# Reshaping a minibinder against a radical SAM protein

Our target was a radical SAM protein from Chloroflexota.

Target sequence: MCYNVPLGEPELSTVEWLDVLEQLAVAGALRLTLSGGEILARRDFFTIAERARSLGFALNLKTNGTLITEAAADRLAALDPVQVDISLLGATEATFDAVAGSRHTLRRVLRGVRLLQERGVRVKLNTLLLSLNLAERQQMVDLAQELGVVYEQVLKISADDNGQDRASQHQLSRQQMVGLYQADRTPFEPAVRHFASRTCQVGLASCVISPYGEVFPCVELRMLAGNVRSQPFAEIWRTAPVLQDLRSRHTYGNLPECQVCPINRYCEGRCAGLAWKEHGDPYGGHSLACQQAQARYEQQHPGQRAPQTPVQAQQPWTSHGAHLTGNGHNRQSMPLVGA

Starting binder: MLEIEVRLRAEDAEDLIEDISKLRRSDSRAKEELEVIIQDVLIEKPGGSVEEIEDAIEEKLEKEGDERLEKFYRKNKYDFIYLILEWLKRKGLL

Structure prediction before any mutation:
């Protein structure tokens, strides 16, 4: 199921990235989140990040935390980042290694966290909850509390760029989600999602620039808006049809299935990116949002099954990326992280 | 591989965010993060009263659990509220 690396498409060079940063500064960008594969594995990462700081960007950094040496921690601290987000994939080496697809990962992450904390860097730990690590949920909460870091658990799973959806086989079942919500005990307040309301803020104030200069509306919605190698960023941002369409149409009223949903009050929002990946339509349904709403209903009505939704249980998740061409990236052994 | 997520100023909040950016404060990172939070609130509540905007800011800060950011906001709260009030007046919403 691995896919070949795209032929003939080099990543943006250092010089190209520095030019992109200048364009973003002129466009009035406020914050940059530096992410991707593993930022610390890129040799020129600090050159790019230091330029971004010199241009006045607030930086958030996402890393798997396994390459944080004392020297890297010194340089990360010198960037003065708002926050460094690190994935916590399990509370034991066995679980962490199973999710991460490599060995001895937890101890390297914990060392990286400590090295950053010693230097006054704010660390946030994130967990993508999967069937593989769900049994360690409380131990991960306890570990983050022991470390004294900000901690978040998320349920959203993304397919990779080439349409392979290896992570969805580990997505929580509806029954597992009900159990999670029951254990949380935080009151959930049902609230109507009005038709004029947006389902998310995609297209309004953020976008993504890929390693190949592609501009996408969101990390989850990889509909091509343009490429900074071919057009100035400001022109893409202002004029791209996909961005203009999202700005005008991404409301509950434009989601036909949601107009008649019997459990609208239990909806916590829809991701246009997951809808795009599942059906090739950012304004379509996706099964995860509906499963979460059903689990919320069942958590609040013990012993009752949630009503059927107009967006029924879907076929196993597949990606319909804008260009499923056969030259997508191979995604071997790299774990999904809560980015 | 490097990927960059970009946060831009929303057009209808640009003047307010620029005014906030000019506040002289010792914690520039906290100011920059508050600019993003305030922008998000203004996008979500485009016709909100100052009280609704203030409540939404405090709700987001509480949910994020960022003690450093909460302390910075509380220390400078009246400067932020003053700028929000002036912006609402310029928009004809007061």
């Amino acid at each position: 199921m691995c896919y070949n690396v795209p032929l003939g498409e080099p990543e943006l060079s250092t010089v190209e990235w520095l030019d992109v940063l200048e364009q973003l500064a002129v466009a009035g960008a406020l914050r940059l989140t530096l992410s991707g594969g593993e930022i610390l594995a890129r040799r020129d990462f600090f050159t790019i990040a230091e330029r971004a700081r010199s241009l006045g960007f607030a930086l958030n950094l996402k890393t798997n935390g396994t390459l944080i040496t004392e020297a890297a921690a010194d340089r990360l601290a010198a960037l003065d980042p708002v926050q460094v987000d690190i994935s916590l994939l399990g509370a034991t080496e066995a679980t962490f290694d199973a999710v991460a697809g490599s060995r001895h990962t937890l101890r390297r992450v914990l060392r990286g966290v400590r090295l950053l904390q010693e230097r006054g860097v704010r660390v946030k730990l994130n967990t993508l909850l999967l069937s593989l690590n769900l049994a360690e949920r409380q131990q991960m909460v306890d570990l983050a509390q022991e470390l004294g870091v900000v901690y978040e658990q998320v349920l959203k799973i993304s397919a990779d760029d080439n349409g392979q959806d290896r992570a969805s086989q580990h997505q929580l079942s509806r029954q597992q989600m009900v159990g999670l919500y029951q254990a949380d005990r935080t009151p959930f307040e049902p609230a109507v999602r009005h038709f004029a309301s947006r389902t998310c803020q995609v297209g309004l104030a953020s976008c993504v620039i890929s390693p190949y200069g592609e501009v996408f509306p969101c990390v989850e919605l990889r509909m091509l808006a343009g490429n900074v190698r071919s057009q100035p960023f400001a022109e893409i941002w202002r004029t791209a049809p996909v961005l203009q369409d999202l700005r005008s149409r991404h409301t509950y009223g434009n989601l036909p299935e949601c107009q008649v949903c019997p459990i609208n009050r239990y909806c916590e929002g829809r991701c246009a990116g997951l809808a795009w990946k599942e059906h090739g339509d950012p304004y379509g349904g996706h099964s995860l949002a509906c499963q979460q709403a059903q689990a919320r209903y069942e958590q609040q009505h013990p012993g009752q099954r949630a009503p059927q939704t107009p967006v029924q249980a879907q076929q196993p998740w597949t990606s319909h990326g804008a260009h499923l061409t056969g030259n997508g990236h191979n995604r071997q052994s790299m774990p999904l992280v809560g980015a | 591989m490097l990927e960059i997520e970009v946060r831009l100023r929303a057009e209808d909040a640009e003047d307010l965010i620029e005014d906030i950016s000019k506040l002289r404060r010792s914690d520039s990172r906290a100011k920059e993060e508050l600019e993003v939070i305030i922008q998000d609130v203004l996008i979500e509540k485009p016709g909100g009263s100052v009280e609704e905007i203030e409540d939404a800011i405090e709700e987001k800060l509480e949910k994020e659990g960022d003690e450093r950011l909460e302390k910075f906001y509380r220390k400078n709260k009246y400067d932020f509220i003053y700028l929000i009030l002036e912006w609402l007046k310029r928009k004809g919403l007061l």

Every structure and outcome here was predicted by a model, and none was verified by measurement.

## 1. M1Q and R9Y

We begin with M1Q and R9Y, both in binder loops. M1 lay against the target's E11, P211 and Y212, and R9 against its L30.

The way I see it, this pair was a predicted non-event for binding. Q1 kept those neighbours, now hydrogen-bonding to Y212, while Y9 moved to target A205. Apparently neither original side chain was essential here. The starting design remained the running best.

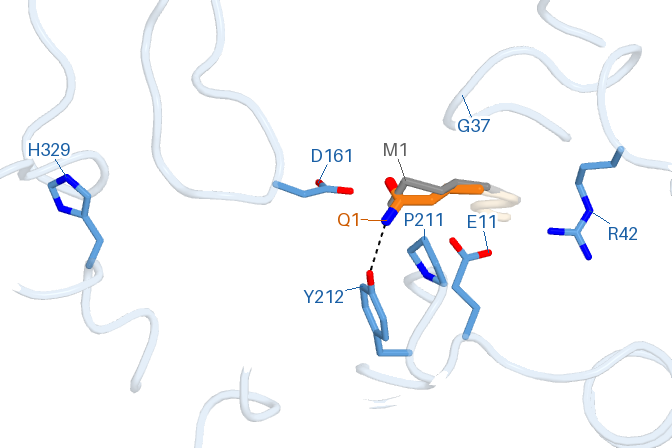
M1Q near target E11, P211 and Y212, with the old side chain gray, the new one orange and target residues blue. Throughout, dashed lines are the polar contacts of just the one model drawn; the text follows the consensus of the predictions, so the two can differ.

## 2. E5Y and R29E

Next came E5Y and R29E. In the binder's first strand, E5 paired its backbone with target T33. From the second helix, R29 formed a salt bridge with target D80 and touched V82.

Now, when it came to these swaps, modelled binding stayed about where it was. The pose shifted, and Y5 kept the backbone bond while reaching target S35, K62 and V219. E29 found no lasting partner. Perhaps a gain offset a loss; neither swap was kept.

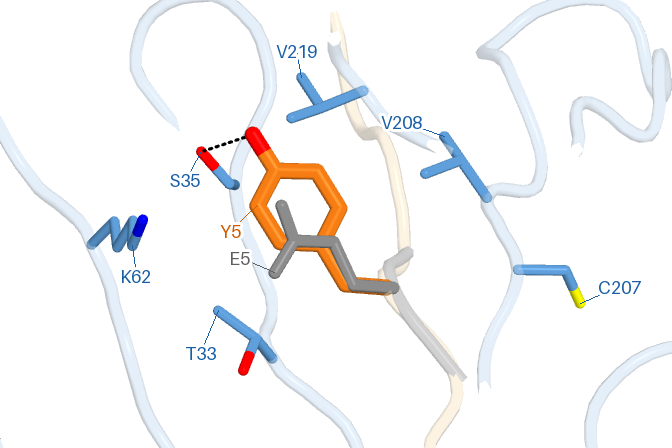
E5Y among target T33, S35, K62, V208 and V219.

## 3. I4F and V6L

I4F and V6L enlarged two strand residues. I4 nestled against the target's W17, L32 and L34, and V6 against its L24, L32, C207 and I209.

Binding to the target was examined for this variant, and the computed result was a loss relative to the running best. The binder could not be placed reliably. I suspect this hydrophobic surface lacked room, or the strand missed its beta-branched residues, which favor an extended backbone.

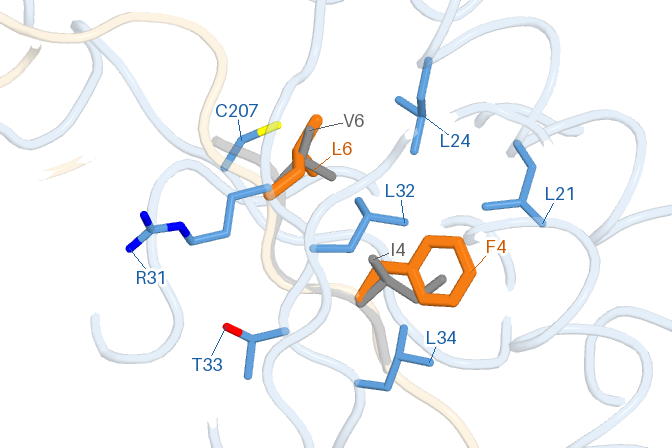
I4F and V6L beside target L24, L32, L34 and C207.

## 4. L2V and L8E

Consider L2V and L8E, at opposite ends of that strand. L2 touched target W17, L34, R42 and I48, while L8 sat among target A27, A29, F233 and W237.

Carrying both, the binder was predicted to be far weaker than the running best. No trustworthy pose emerged. Burying a charge among aromatic rings is usually costly, though the shorter valine may also have left a gap.

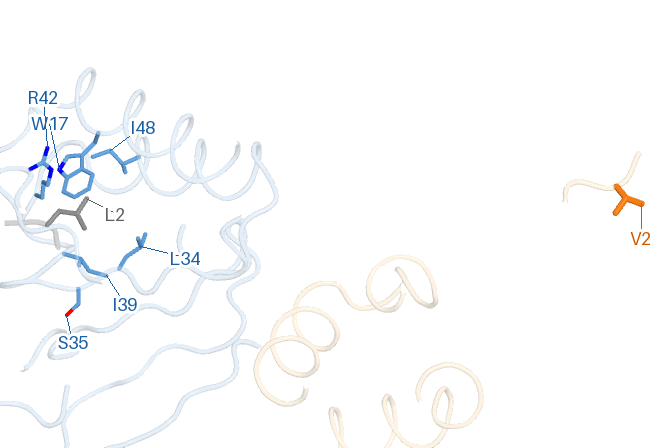
L2V laid onto the earlier pose, near target W17, L34, R42 and I48.

## 5. I4N and E64V

I4N changed the isoleucine facing target W17, L32 and L34. Its companion, E64V, changed a third-helix residue that only grazed target V150.

As I read the prediction, this was a large loss for binding. The placement was uncertain, but asparagine's polar amide plausibly suited that greasy patch poorly. E64V's share could not be separated.

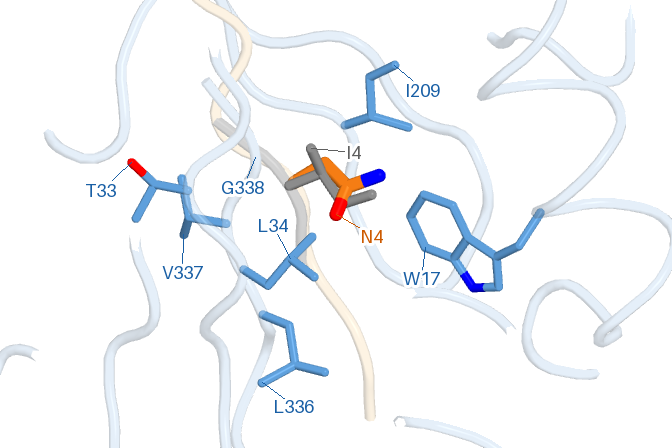
I4N near target W17, L34 and I209.

## 6. L8P and E44D

Then came L8P and E44D. Besides its hydrophobic contacts, L8 made a backbone hydrogen bond with target A205. E44, in the second helix, merely brushed target Q201.

When it came to this pair, predicted binding got worse, with no dependable pose to inspect. Proline lacks a backbone NH and restricts the chain, so it may have disrupted the pairing with A205.

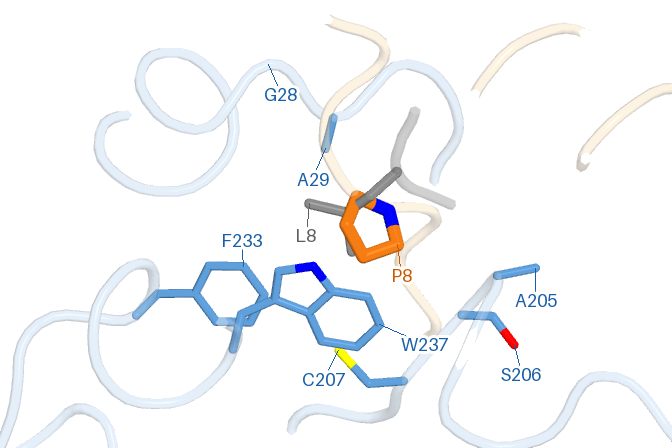
L8P beside target A205, F233 and W237.

## 7. M1N and I43Y

M1N returned to the methionine beside target E11, P211 and Y212. I43Y replaced a second-helix residue that skimmed target Q201, L204 and A205.

Binding was computed for this variant, and the result was rough parity with the running best. N1 hydrogen-bonded to target G37, and Y43 leaned on target R198, Q201 and L204. Those extra contacts brought no evident benefit, and both swaps were dropped.

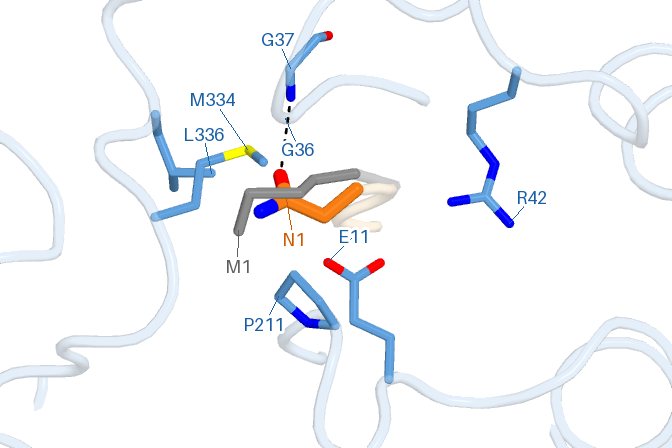
M1N near target E11, G37 and P211.

## 8. R7Y and R29I

R7Y and R29I removed two arginines. R7 paired its backbone with target L30 and R31, while R29 bridged to target D80.

Carrying these swaps, the binder was expected to be little different from the running best. In a shifted pose, Y7 preserved the backbone bonds and I29 had no stable contact. Position 7 seemed to work mainly through its backbone. Neither swap went forward.

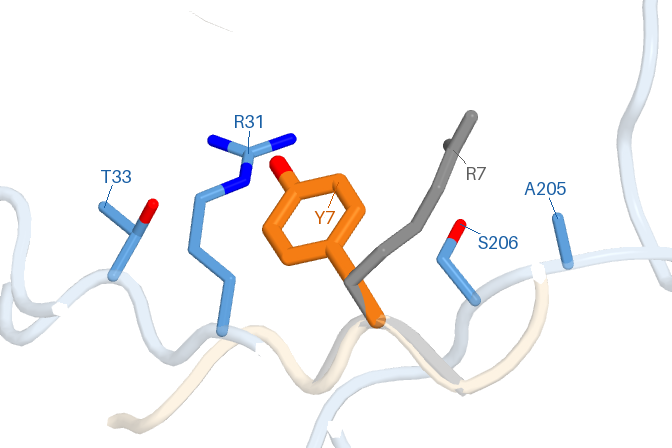
R7Y beside target R31, A205 and S206.

## 9. I4Y and E33R

I4Y put a tyrosine where isoleucine had met target W17, L32 and L34. E33R reversed a second-helix charge that had paired with target R31.

To my eye, this was a loss for predicted binding. Without a credible pose, I can offer only two suspects: crowding by the tyrosine, and repulsion between binder R33 and target R31.

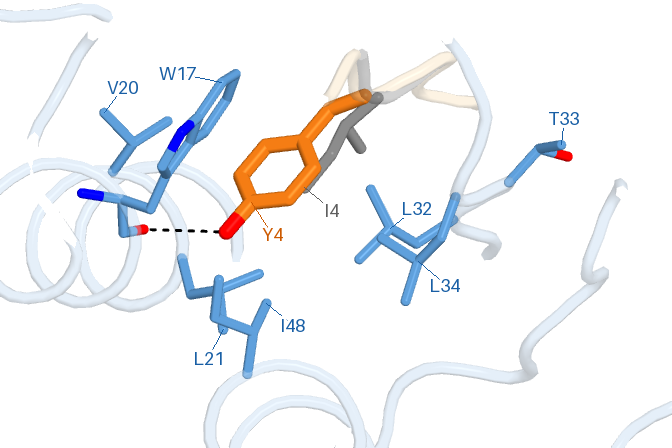
I4Y among target W17, L21, L32 and L34.

## 10. E44L and R68L

Take E44L and R68L. E44 had only glancing contact with target Q201, and R68, in the fourth helix, had no regular partner.

Now, with these leucines, computed binding stayed roughly level. The pose moved, but neither engaged the target steadily, which probably explains the indifference. The starting design was still the running best.

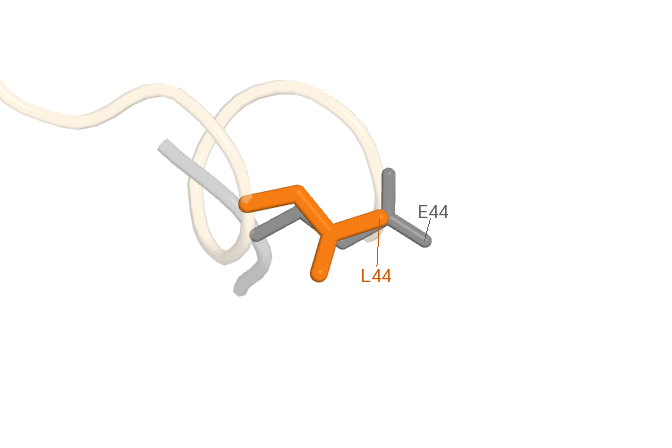
E44L, with the old binder laid onto the new pose and no target residue close enough to draw.

## 11. L2D and E64Y

L2D put a charge where leucine had touched target W17, L34, R42 and I48. E64Y replaced the glutamate near target V150.

Binding to the target was examined, and the predicted result was a large gain over the running best. D2 lay against target G36 and P211 and hydrogen-bonded to the backbone of G37, despite the like charge of target E11 nearby. Binder M1 moved over to target L34 and I39, while Y64 made a hydrogen bond involving backbone with target R122.

Methionine may have inherited leucine's hydrophobic job, leaving aspartate to make polar contacts, but neither swap was tested alone. This variant became the running best.

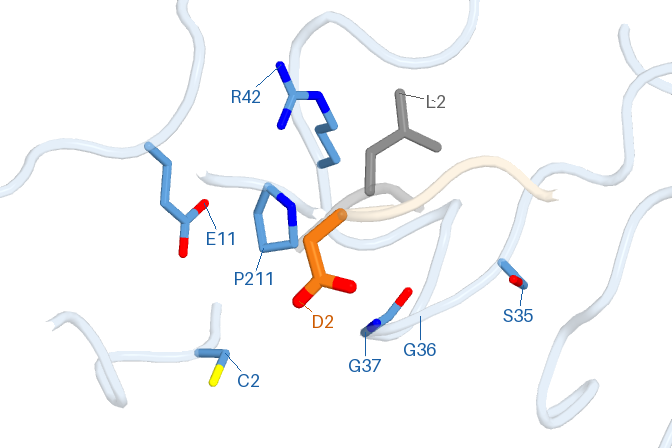
L2D near target E11, G36, G37 and P211.

## 12. L8R and E33Q

On that background came L8R and E33Q. L8 rested against target A29, F233 and W237, and E33 held its salt bridge with target R31.

Carrying this pair, the binder was modelled as far weaker than the running best, and its position was unresolved. Arginine probably suited the aromatic pocket as poorly as glutamate had, although losing the salt bridge may have contributed.

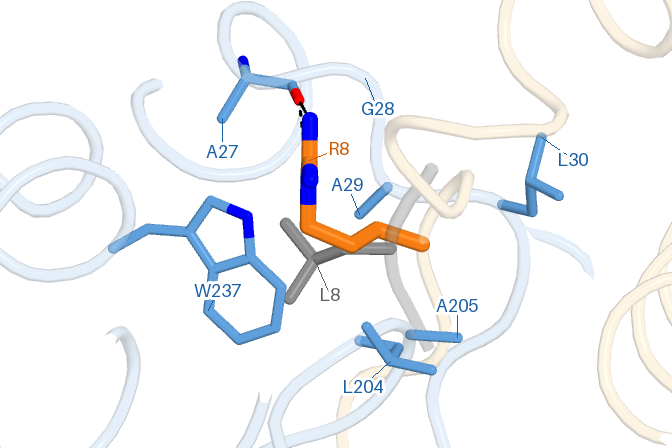
L8R beside target A29, A205 and W237.

## 13. E32N and I43L

E32N and I43L both altered the second helix. In the running best, E32 bridged to target R53 and hydrogen-bonded to the backbone of A58, while I43 touched target R198.

The way I see it, this was a predicted gain for binding. N32 hydrogen-bonded to the target backbone at L30 and G56, L43 settled against target Q201 and L204, and binder E35 reached L30. Unlike glutamate, asparagine can donate hydrogen bonds, and together the swaps may have seated the helix better. Both joined the running best.

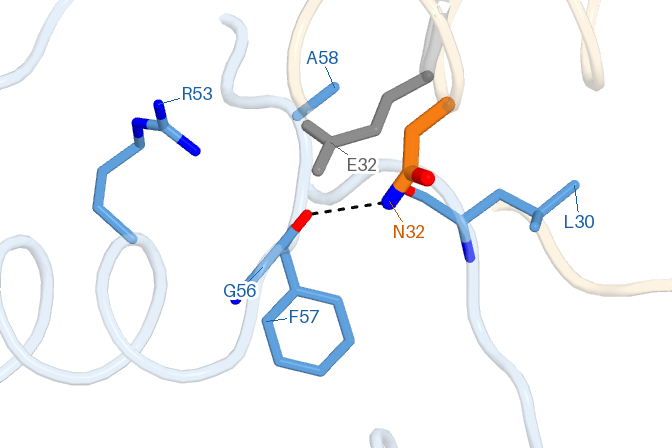
E32N among target L30, R53, G56 and A58.

## 14. R7V and E44N

R7V replaced the strand arginine that touched target S206 and the like-charged R31. E44N changed the residue skirting target Q201.

When it came to these swaps, predicted binding stayed about where it was. V7 kept the backbone pairing without the adjacent like charge, and N44 hydrogen-bonded to Q201, but binder N32 lost its bond to target L30. These effects may have cancelled, and neither swap was kept.

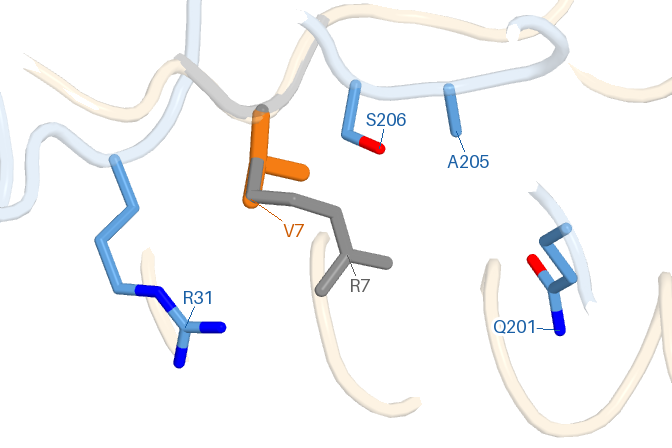
R7V near target R31, A205 and S206.

## What this target wants

The overall best was variant 13, carrying L2D, E32N, I43L and E64Y. It had a confidently modelled interface and was predicted to bind far better than the start.

Final binder: MDEIEVRLRAEDAEDLIEDISKLRRSDSRAKNELEVIIQDVLLEKPGGSVEEIEDAIEEKLEKYGDERLEKFYRKNKYDFIYLILEWLKRKGLL

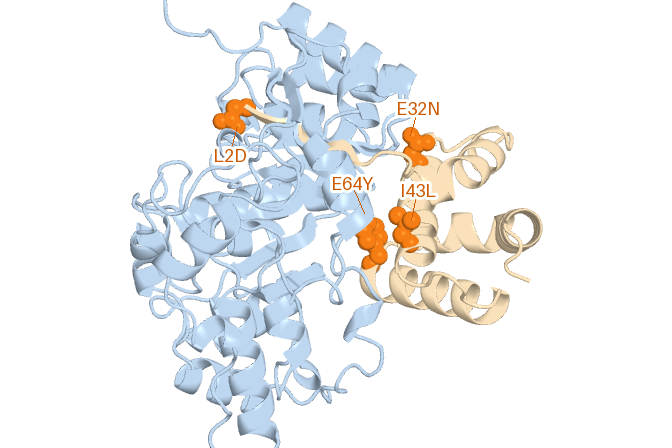
The final complex, with the target pale blue, the binder pale orange and side chains that differ from the start as orange spheres.

So what should you take away? Swaps came in pairs, so each position's role is an inference. The predictions favored a binder strand paired with the target's backbone and anchored by I4, V6 and L8. They disfavored variants with aromatic or polar residues at 4, leucine at 6, or charge or proline at 8. Positions 5, 7 and 9 were more forgiving.

At the binder's tip, they favored aspartate at 2 alongside methionine at 1, which ended up in L2's former place against target W17, L34 and I48. Along the helices, they favored a neutral amide at 32, an acid at 33 facing target R31, leucine at 43 against target L204, and tyrosine at 64 beside target V82 and R122. Above all, they favored keeping the strand's backbone bonds and its snug aliphatic anchors.